Changes to a minibinder against RaiA

The target is ribosome-associated translation inhibitor RaiA.

Target sequence: MDLVLKGRGVRITDQIRRTAEHKLGKLSRLDPKVTRLEVEVTKEPNPRIDGGHRVEVACTTPRRVFRAEAAGEDVATALDQVLKRLERQILSYRGKLRRRRQSHGLESLP

Starting binder: QELSEDELEDIRDKNLKRALNYRDNEGEKALKKLLGVSEDDDDEFYRKLNNKDFMYRFYRKFIRFFQ

All structures here, and all judgments of whether a change helps binding, are computed rather than measured.

The first mutant changes the binder's Glu9 to Gln, Arg12 to Leu, Leu20 to Pro and Tyr46 to Gly. Against the starting design, our template, it loses heavily on predicted affinity. No reliable complex emerges, so only the old contacts offer clues. In the first helix, Glu9 forms a salt bridge with the target's Arg98, and Leu20 rests against its Lys84, Glu87 and Arg88. In the third, Tyr46 covers the target's Arg29 and Leu30. Losing a charge pair and a ring while adding a helix-breaking proline may outweigh any relief from removing Arg12, which lies near the target's like-charged Arg94.

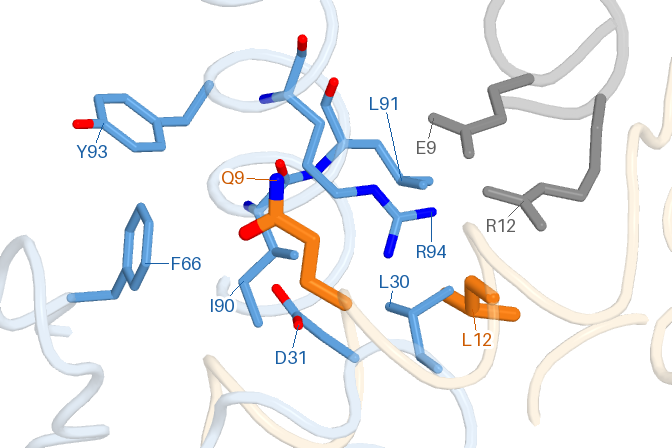
Glu9 to Gln and Arg12 to Leu overlaid on the template's pose, with target Leu91, Tyr93 and Arg94; old side chains are gray, new ones orange and target residues blue. Here and below, any dashes link polar atoms that lie close in one sampled model; the text counts only contacts that most of the models share.

Changing Asp10 to Glu, Lys17 to Leu and Asp43 to Glu renders the modelled binder far less sticky, and the template stays. Glu10 still touches the target's Arg98 but lacks the former salt bridge. Leu17 lies against the target's Arg88 and Leu91, giving up lysine's hydrogen bond to Ser92, and Glu43 only grazes the target's Arg29, with which Asp43 pairs. The binder's Asp6 also lets go of Arg98 and Arg101, and its Asp13 packs less against Arg98. The loss of charge pairs at both ends of the site may explain the result.

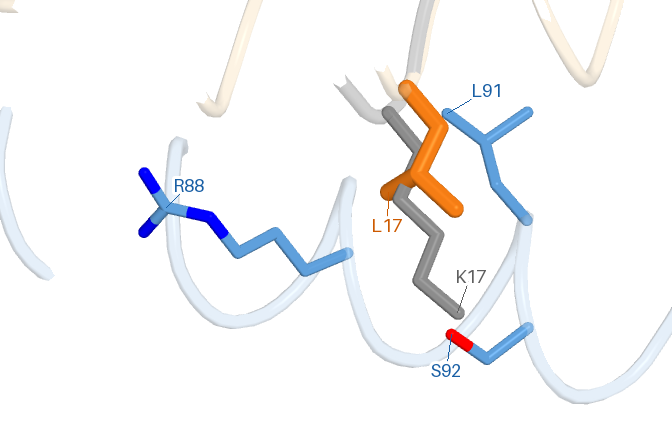
Lys17 to Leu, with target Arg88, Leu91 and Ser92.

With Glu9 to Lys, Arg12 to Asn and Glu28 to Gln, the mutant is computed to bind much less favorably than the template and is set aside. Its placement is uncertain. Lys9 would put a positive charge by the target's Arg98, while neutral Gln28, in the second helix, cannot keep glutamate's salt bridge to the target's Lys26.

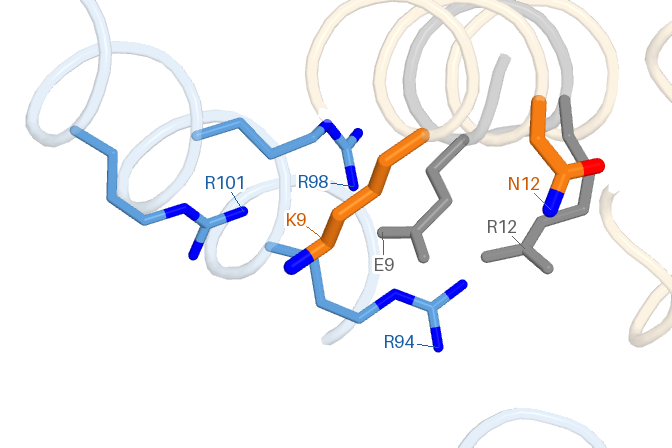
Glu9 to Lys and Arg12 to Asn overlaid on the template's pose, with target Arg94, Arg98 and Arg101.

If Arg12 to Phe, Leu20 to Ala and Asp42 to Asn are introduced, the predicted verdict is severe impairment, and the template is unchanged. There is no dependable pose to inspect. Alanine would cover less of the target's Lys84, Glu87 and Arg88 than leucine does, and Asn42, in the third helix, lacks the charge that pairs Asp42 with the target's Lys26.

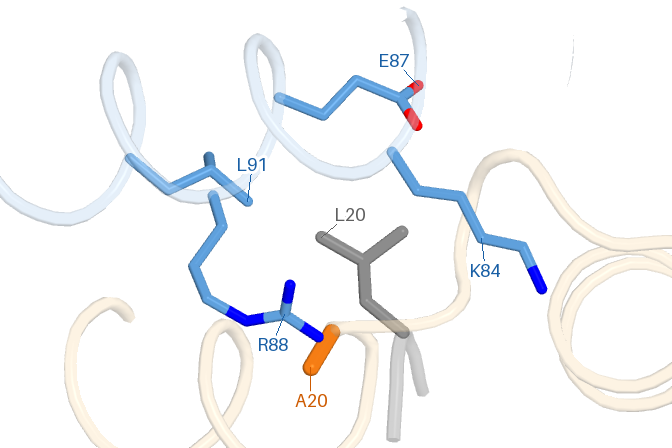
Leu20 to Ala overlaid on the template's pose, with target Lys84, Glu87, Arg88 and Leu91.

The mutant carrying Asp6 to Leu, Asp13 to Tyr, Leu20 to Met and Asp43 to Tyr falls far behind the template on predicted affinity and is dropped. It finds no convincing position on the target. The replaced aspartates all form salt bridges with target arginines: Asp6 with Arg101, Asp13 with Arg94 and Arg98, and Asp43 with Arg29. Larger neutral side chains probably cannot replace that attraction, and the effect of Met20 is hidden among these losses.

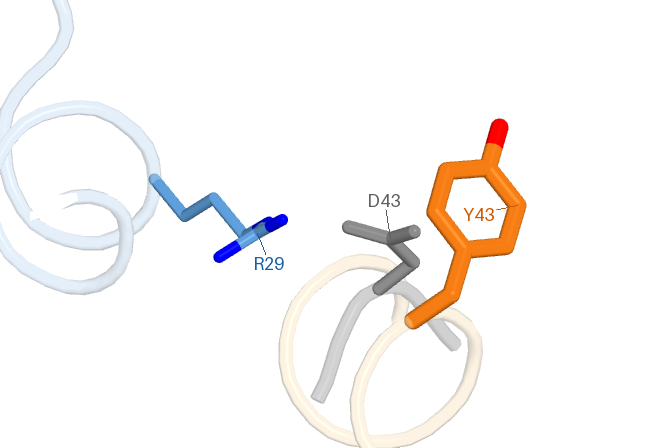
Asp43 to Tyr overlaid on the template's pose, with target Arg29.

Together, Asp10 to Asn, Arg12 to Asn, Leu20 to Ala and Tyr46 to Trp make the binder much less sticky in the prediction, so we keep the template. The docking is unresolved. Asn10 retains aspartate's shape without its charge attraction to the target's Arg98. Ala20 offers less packing surface, and the wider Trp46 ring may fit poorly against the target's Arg29 and Leu30.

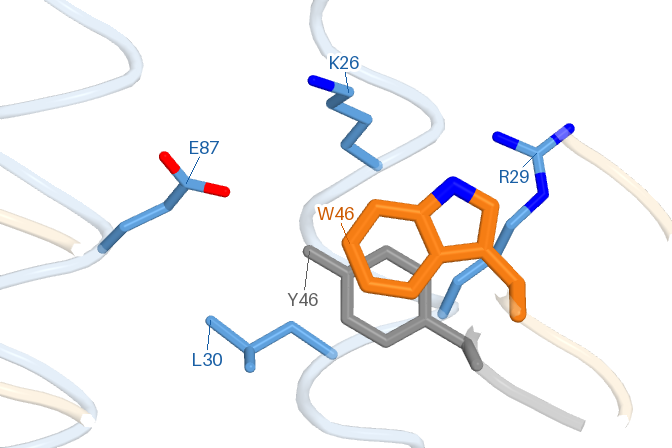
Tyr46 to Trp overlaid on the template's pose, with target Lys26, Arg29, Leu30 and Glu87.

Next come Glu9 to Arg, Leu20 to Trp, Tyr46 to Trp and Asn50 to His. Modelled with the target, this mutant binds far less favorably than the template and is discarded. With no trustworthy complex, the reasons are guesses. Arg9 could repel the target's Arg98, the tryptophans could crowd snug contacts, and His50 might miss the hydrogen bond that Asn50 makes from the third helix to the backbone of the target's Arg29.

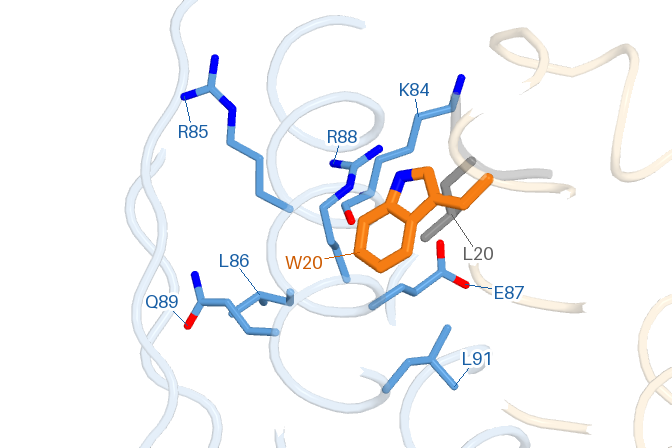
Leu20 to Trp overlaid on the template's pose, with target Lys84, Glu87, Arg88 and Leu91.

For Lys17 to Arg, Asn21 to Asp, Asn25 to Asp and Met55 to Thr, the computed verdict is a large impairment, and the template holds. No clear binding mode is found. Asn21 and the loop residue Asn25 hydrogen-bond to the target's Arg88 and Lys84, so aspartates look chemically reasonable, and Arg17 preserves a charge. Met55, in the fourth helix, has no lasting target contact. The old contacts do not explain this loss, but they show that added negative charge is no guarantee.

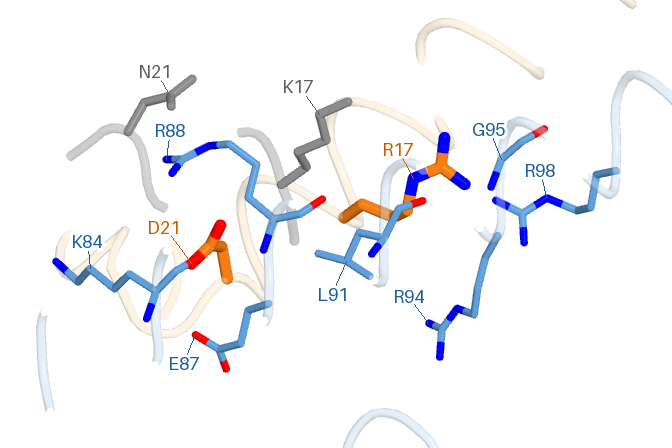
Lys17 to Arg and Asn21 to Asp overlaid on the template's pose, with target Lys84, Arg88 and Leu91.

Combining Arg12 to Asp, Asp13 to Gln and Tyr46 to Trp gives a mutant that loses to the template by a wide margin on expected affinity and goes no further. Its orientation is undetermined. Asp12 could attract the target's Arg94, but Gln13 removes an acid that already bridges Arg94 and Arg98 while leaning on Leu91. Moving the charge one position along a helix points it elsewhere, though Trp46 may also contribute to the loss.

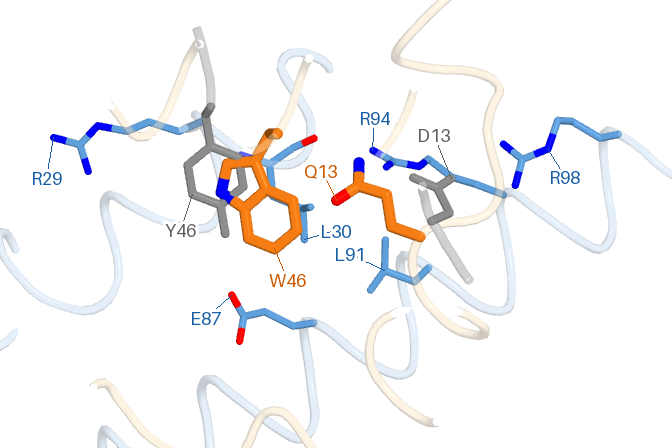
Tyr46 to Trp and Asp13 to Gln overlaid on the template's pose, with target Arg29, Leu30, Leu91, Arg94 and Arg98.

Asp10 to Glu, Arg23 to Pro and Phe58 to Asn render the binder stickier in the model, and this mutant becomes the template. Here Glu10 keeps both the packing and the salt bridge with the target's Arg98. Pro23, in the loop after the first helix, just brushes the target's Lys84, which gains a hydrogen bond to the backbone of the binder's Tyr22 and loses the one to Asn25. Proline may steady this loop, and it removes a positive charge near a basic surface. Position 58 has no persistent target contact before or after. No single change can be credited.

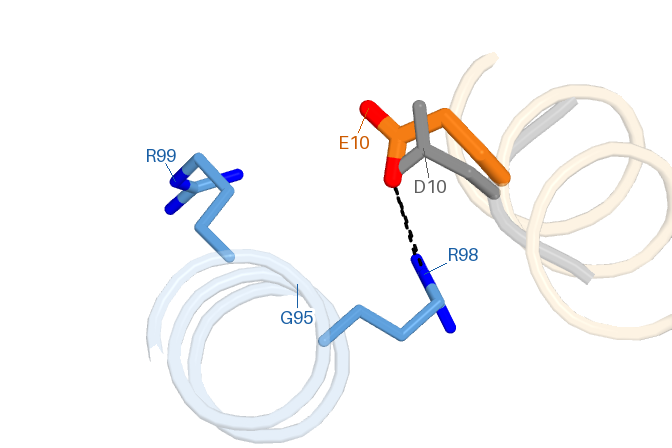
Asp10 to Glu, with target Gly95, Arg98 and Arg99.

A mutant with Glu9 to Gln, Glu10 to Val, Leu16 to Gly and Glu28 to Asp is predicted to bind much less favorably than the new template and is not kept. The model cannot place it reliably. Gln9 and Val10 remove charges paired with the target's Arg98. Gly16 gives up hydrophobic contact with the target's Leu91 and may loosen the helix, while the shorter Asp28 might not reach the target's Lys26.

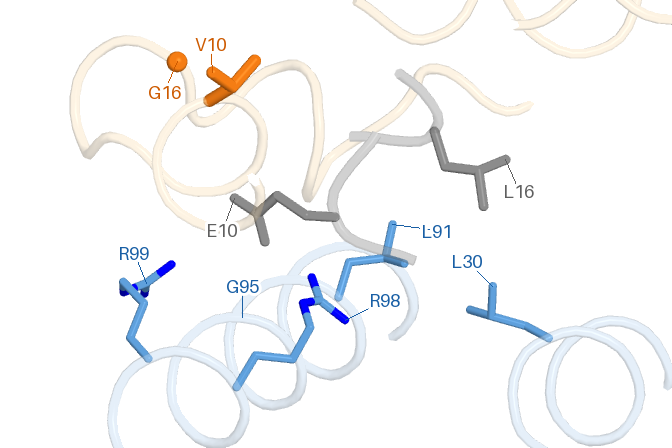
Leu16 to Gly and Glu10 to Val overlaid on the template's pose, with target Leu91, Arg98 and Arg99.

When Lys17 to Leu, Arg18 to Lys, Asp43 to Glu and Lys52 to Leu are introduced, the predicted verdict is improvement, and all carry into the template. Leu17 trades the hydrogen bond to the target's Ser92 for packing against Arg88 as well as Leu91. A neutral, greasy side chain plausibly suits a leucine beside an arginine's hydrocarbon stem. Glu43 loses the salt bridge to the target's Arg29 and hardly reaches it, and positions 18 and 52 stay out of steady contact. Glu10, Leu17 and Glu43 fare badly together in the second mutant, so their value seems to depend on the surrounding sequence.

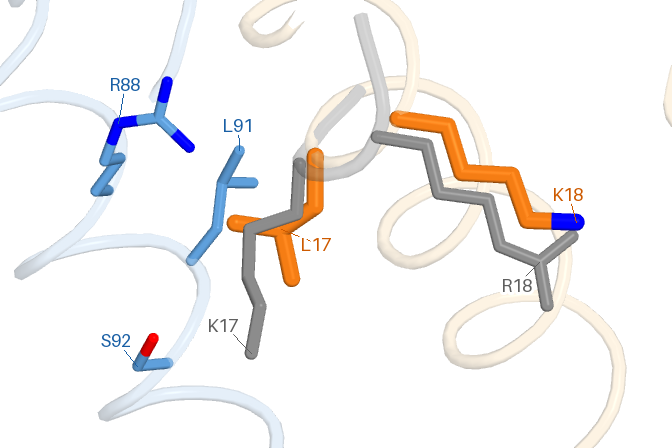
Lys17 to Leu and Arg18 to Lys, with target Arg88, Leu91 and Ser92.

With Glu9 to Arg, Arg12 to Trp, Asn21 to Asp and Glu28 to Arg, the mutant trails the template badly on computed affinity and is left behind. No credible pose results. The reversed charges at 9 and 28 would face the target's Arg98 and Lys26, turning attraction into likely repulsion. That may swamp any benefit from removing Arg12 near the target's arginines, or Glu28 near its Glu87.

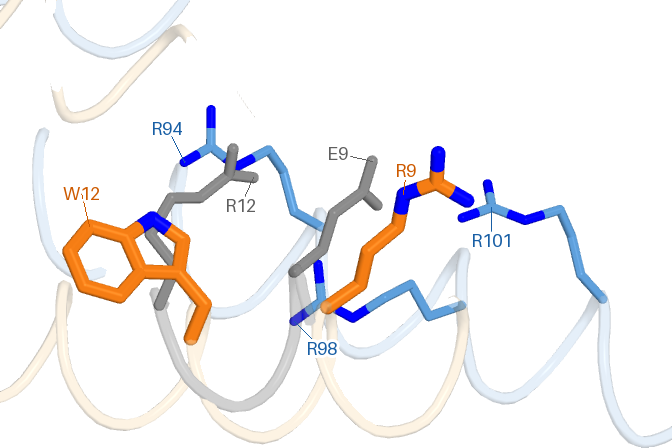
Glu9 to Arg and Arg12 to Trp overlaid on the template's pose, with target Arg94, Arg98 and Arg101.

Changing Asp13 to Tyr, Leu20 to Tyr, Glu28 to Gln and Tyr46 to Trp leaves the binder far less sticky by prediction, and the template stands. The complex is poorly defined. Salt bridges to the target's Arg94, Arg98 and Lys26 lose their acids. Bigger rings may also disturb Leu20's seat, which now includes a backbone hydrogen bond to the target's Arg88, and Tyr46's fit against its Lys26, Arg29 and Leu30.

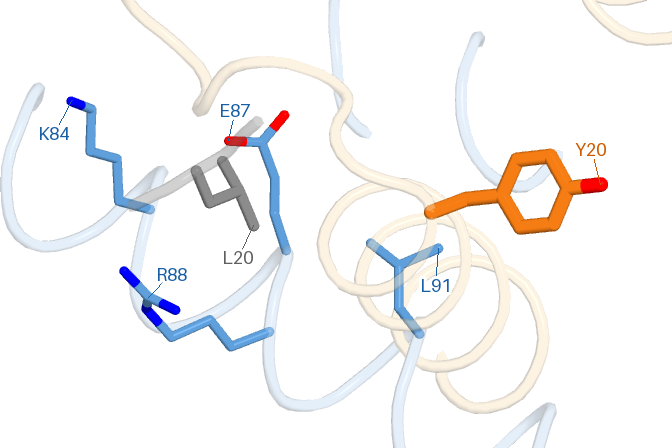
Leu20 to Tyr overlaid on the template's pose, with target Lys84, Glu87, Arg88 and Leu91.

The mutant with Glu9 to Gln, Arg12 to Glu, Asp13 to Gln and Leu20 to Lys binds far less favorably than the template in the calculation and is not adopted. Its contacts cannot be read with confidence. Glu12 should complement the target's Arg94 and Arg98, yet it comes with the loss of the established acids at 9 and 13. Lys20 could pair with the target's Glu87 but would be flanked by its positive Lys84 and Arg88.

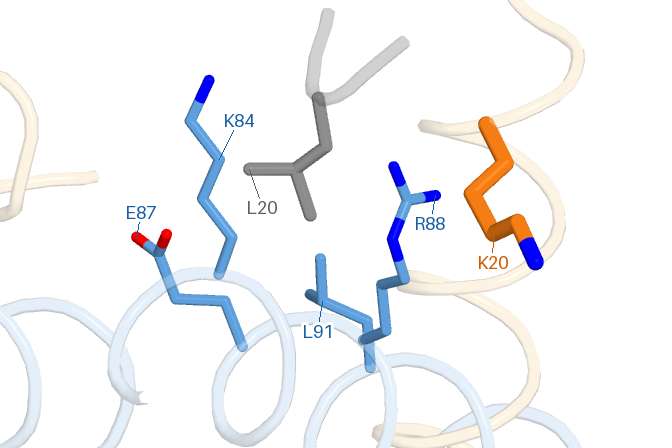
Leu20 to Lys overlaid on the template's pose, with target Lys84, Glu87, Arg88 and Leu91.

If Glu2 to Asn, Asn15 to Ala, Lys32 to Ala and Ser38 to Pro are made, the computed verdict is improvement, and the mutant becomes the template. None of these positions holds a steady target contact, before or after. Elsewhere, the backbones of the binder's Leu20 and Asp24 gain hydrogen bonds to the target's Lys84. The effect is presumably indirect: alanines may stabilize the first and second helices, and proline may stiffen a loop.

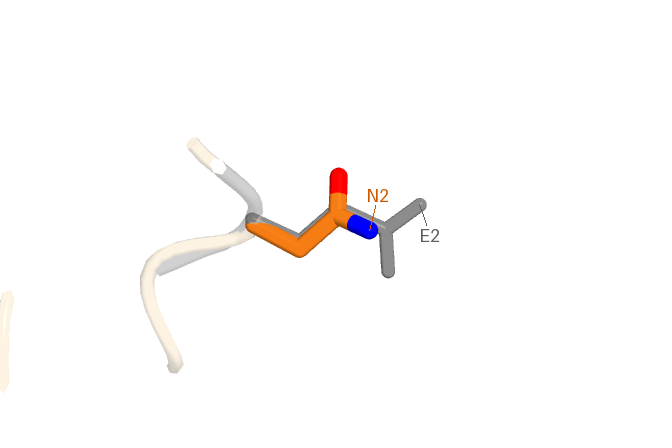
Glu2 to Asn, with no target residue near enough to be drawn.

This last template, combining the tenth, twelfth and sixteenth mutants, is the best design. It has a confidently modelled interface and is predicted to bind far better than the start.

Final binder: QNLSEDELEEIRDKALLKALNYPDNEGEKALAKLLGVPEDDDEEFYRKLNNLDFMYRNYRKFIRFFQ

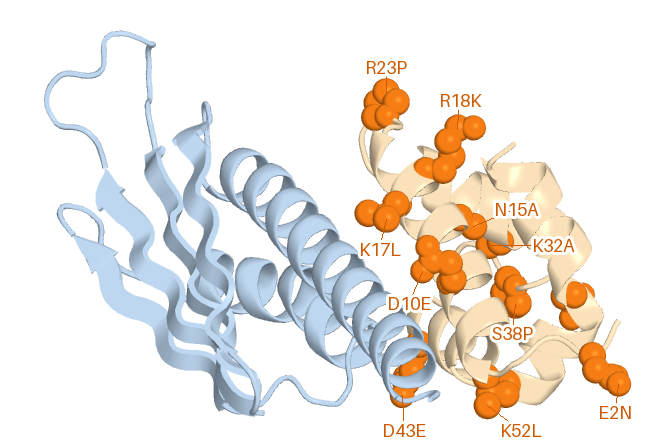
The whole final complex, with the target pale blue, the binder pale orange and side chains that differ from the start as orange spheres.

The predictions favor a binder that meets this basic, helical surface with well-placed acids. The binder's Asp6, Glu9, Glu10 and Asp13 engage the target's Arg94, Arg98, Arg99 and Arg101, while Glu28 pairs with its Lys26 and Asp42 now pairs with its Arg29. Between these groups, leucines at 16, 17 and 20 cover the target's Leu91, Arg88 and Glu87. The binder's backbone at 20, 22 and 24 holds the target's Lys84, and Asn21 hydrogen-bonds to its Arg88. In the third helix, Tyr46 supplies a ring against the target's Lys26, Arg29 and Leu30, with Glu43 packing on Arg29 and Asn50 bonding to that residue's backbone.

The predictions disfavor combinations that neutralize or reverse the acids, or replace Leu20 or Tyr46. Arg12 remains near like charges, but every mutant that replaces it also alters useful contacts, so its best identity is unsettled. Since no change is tested alone, these preferences are inferences. The predicted gains come from keeping the acids and the main packing residues while adjusting their neighbors, the loops and positions away from the target.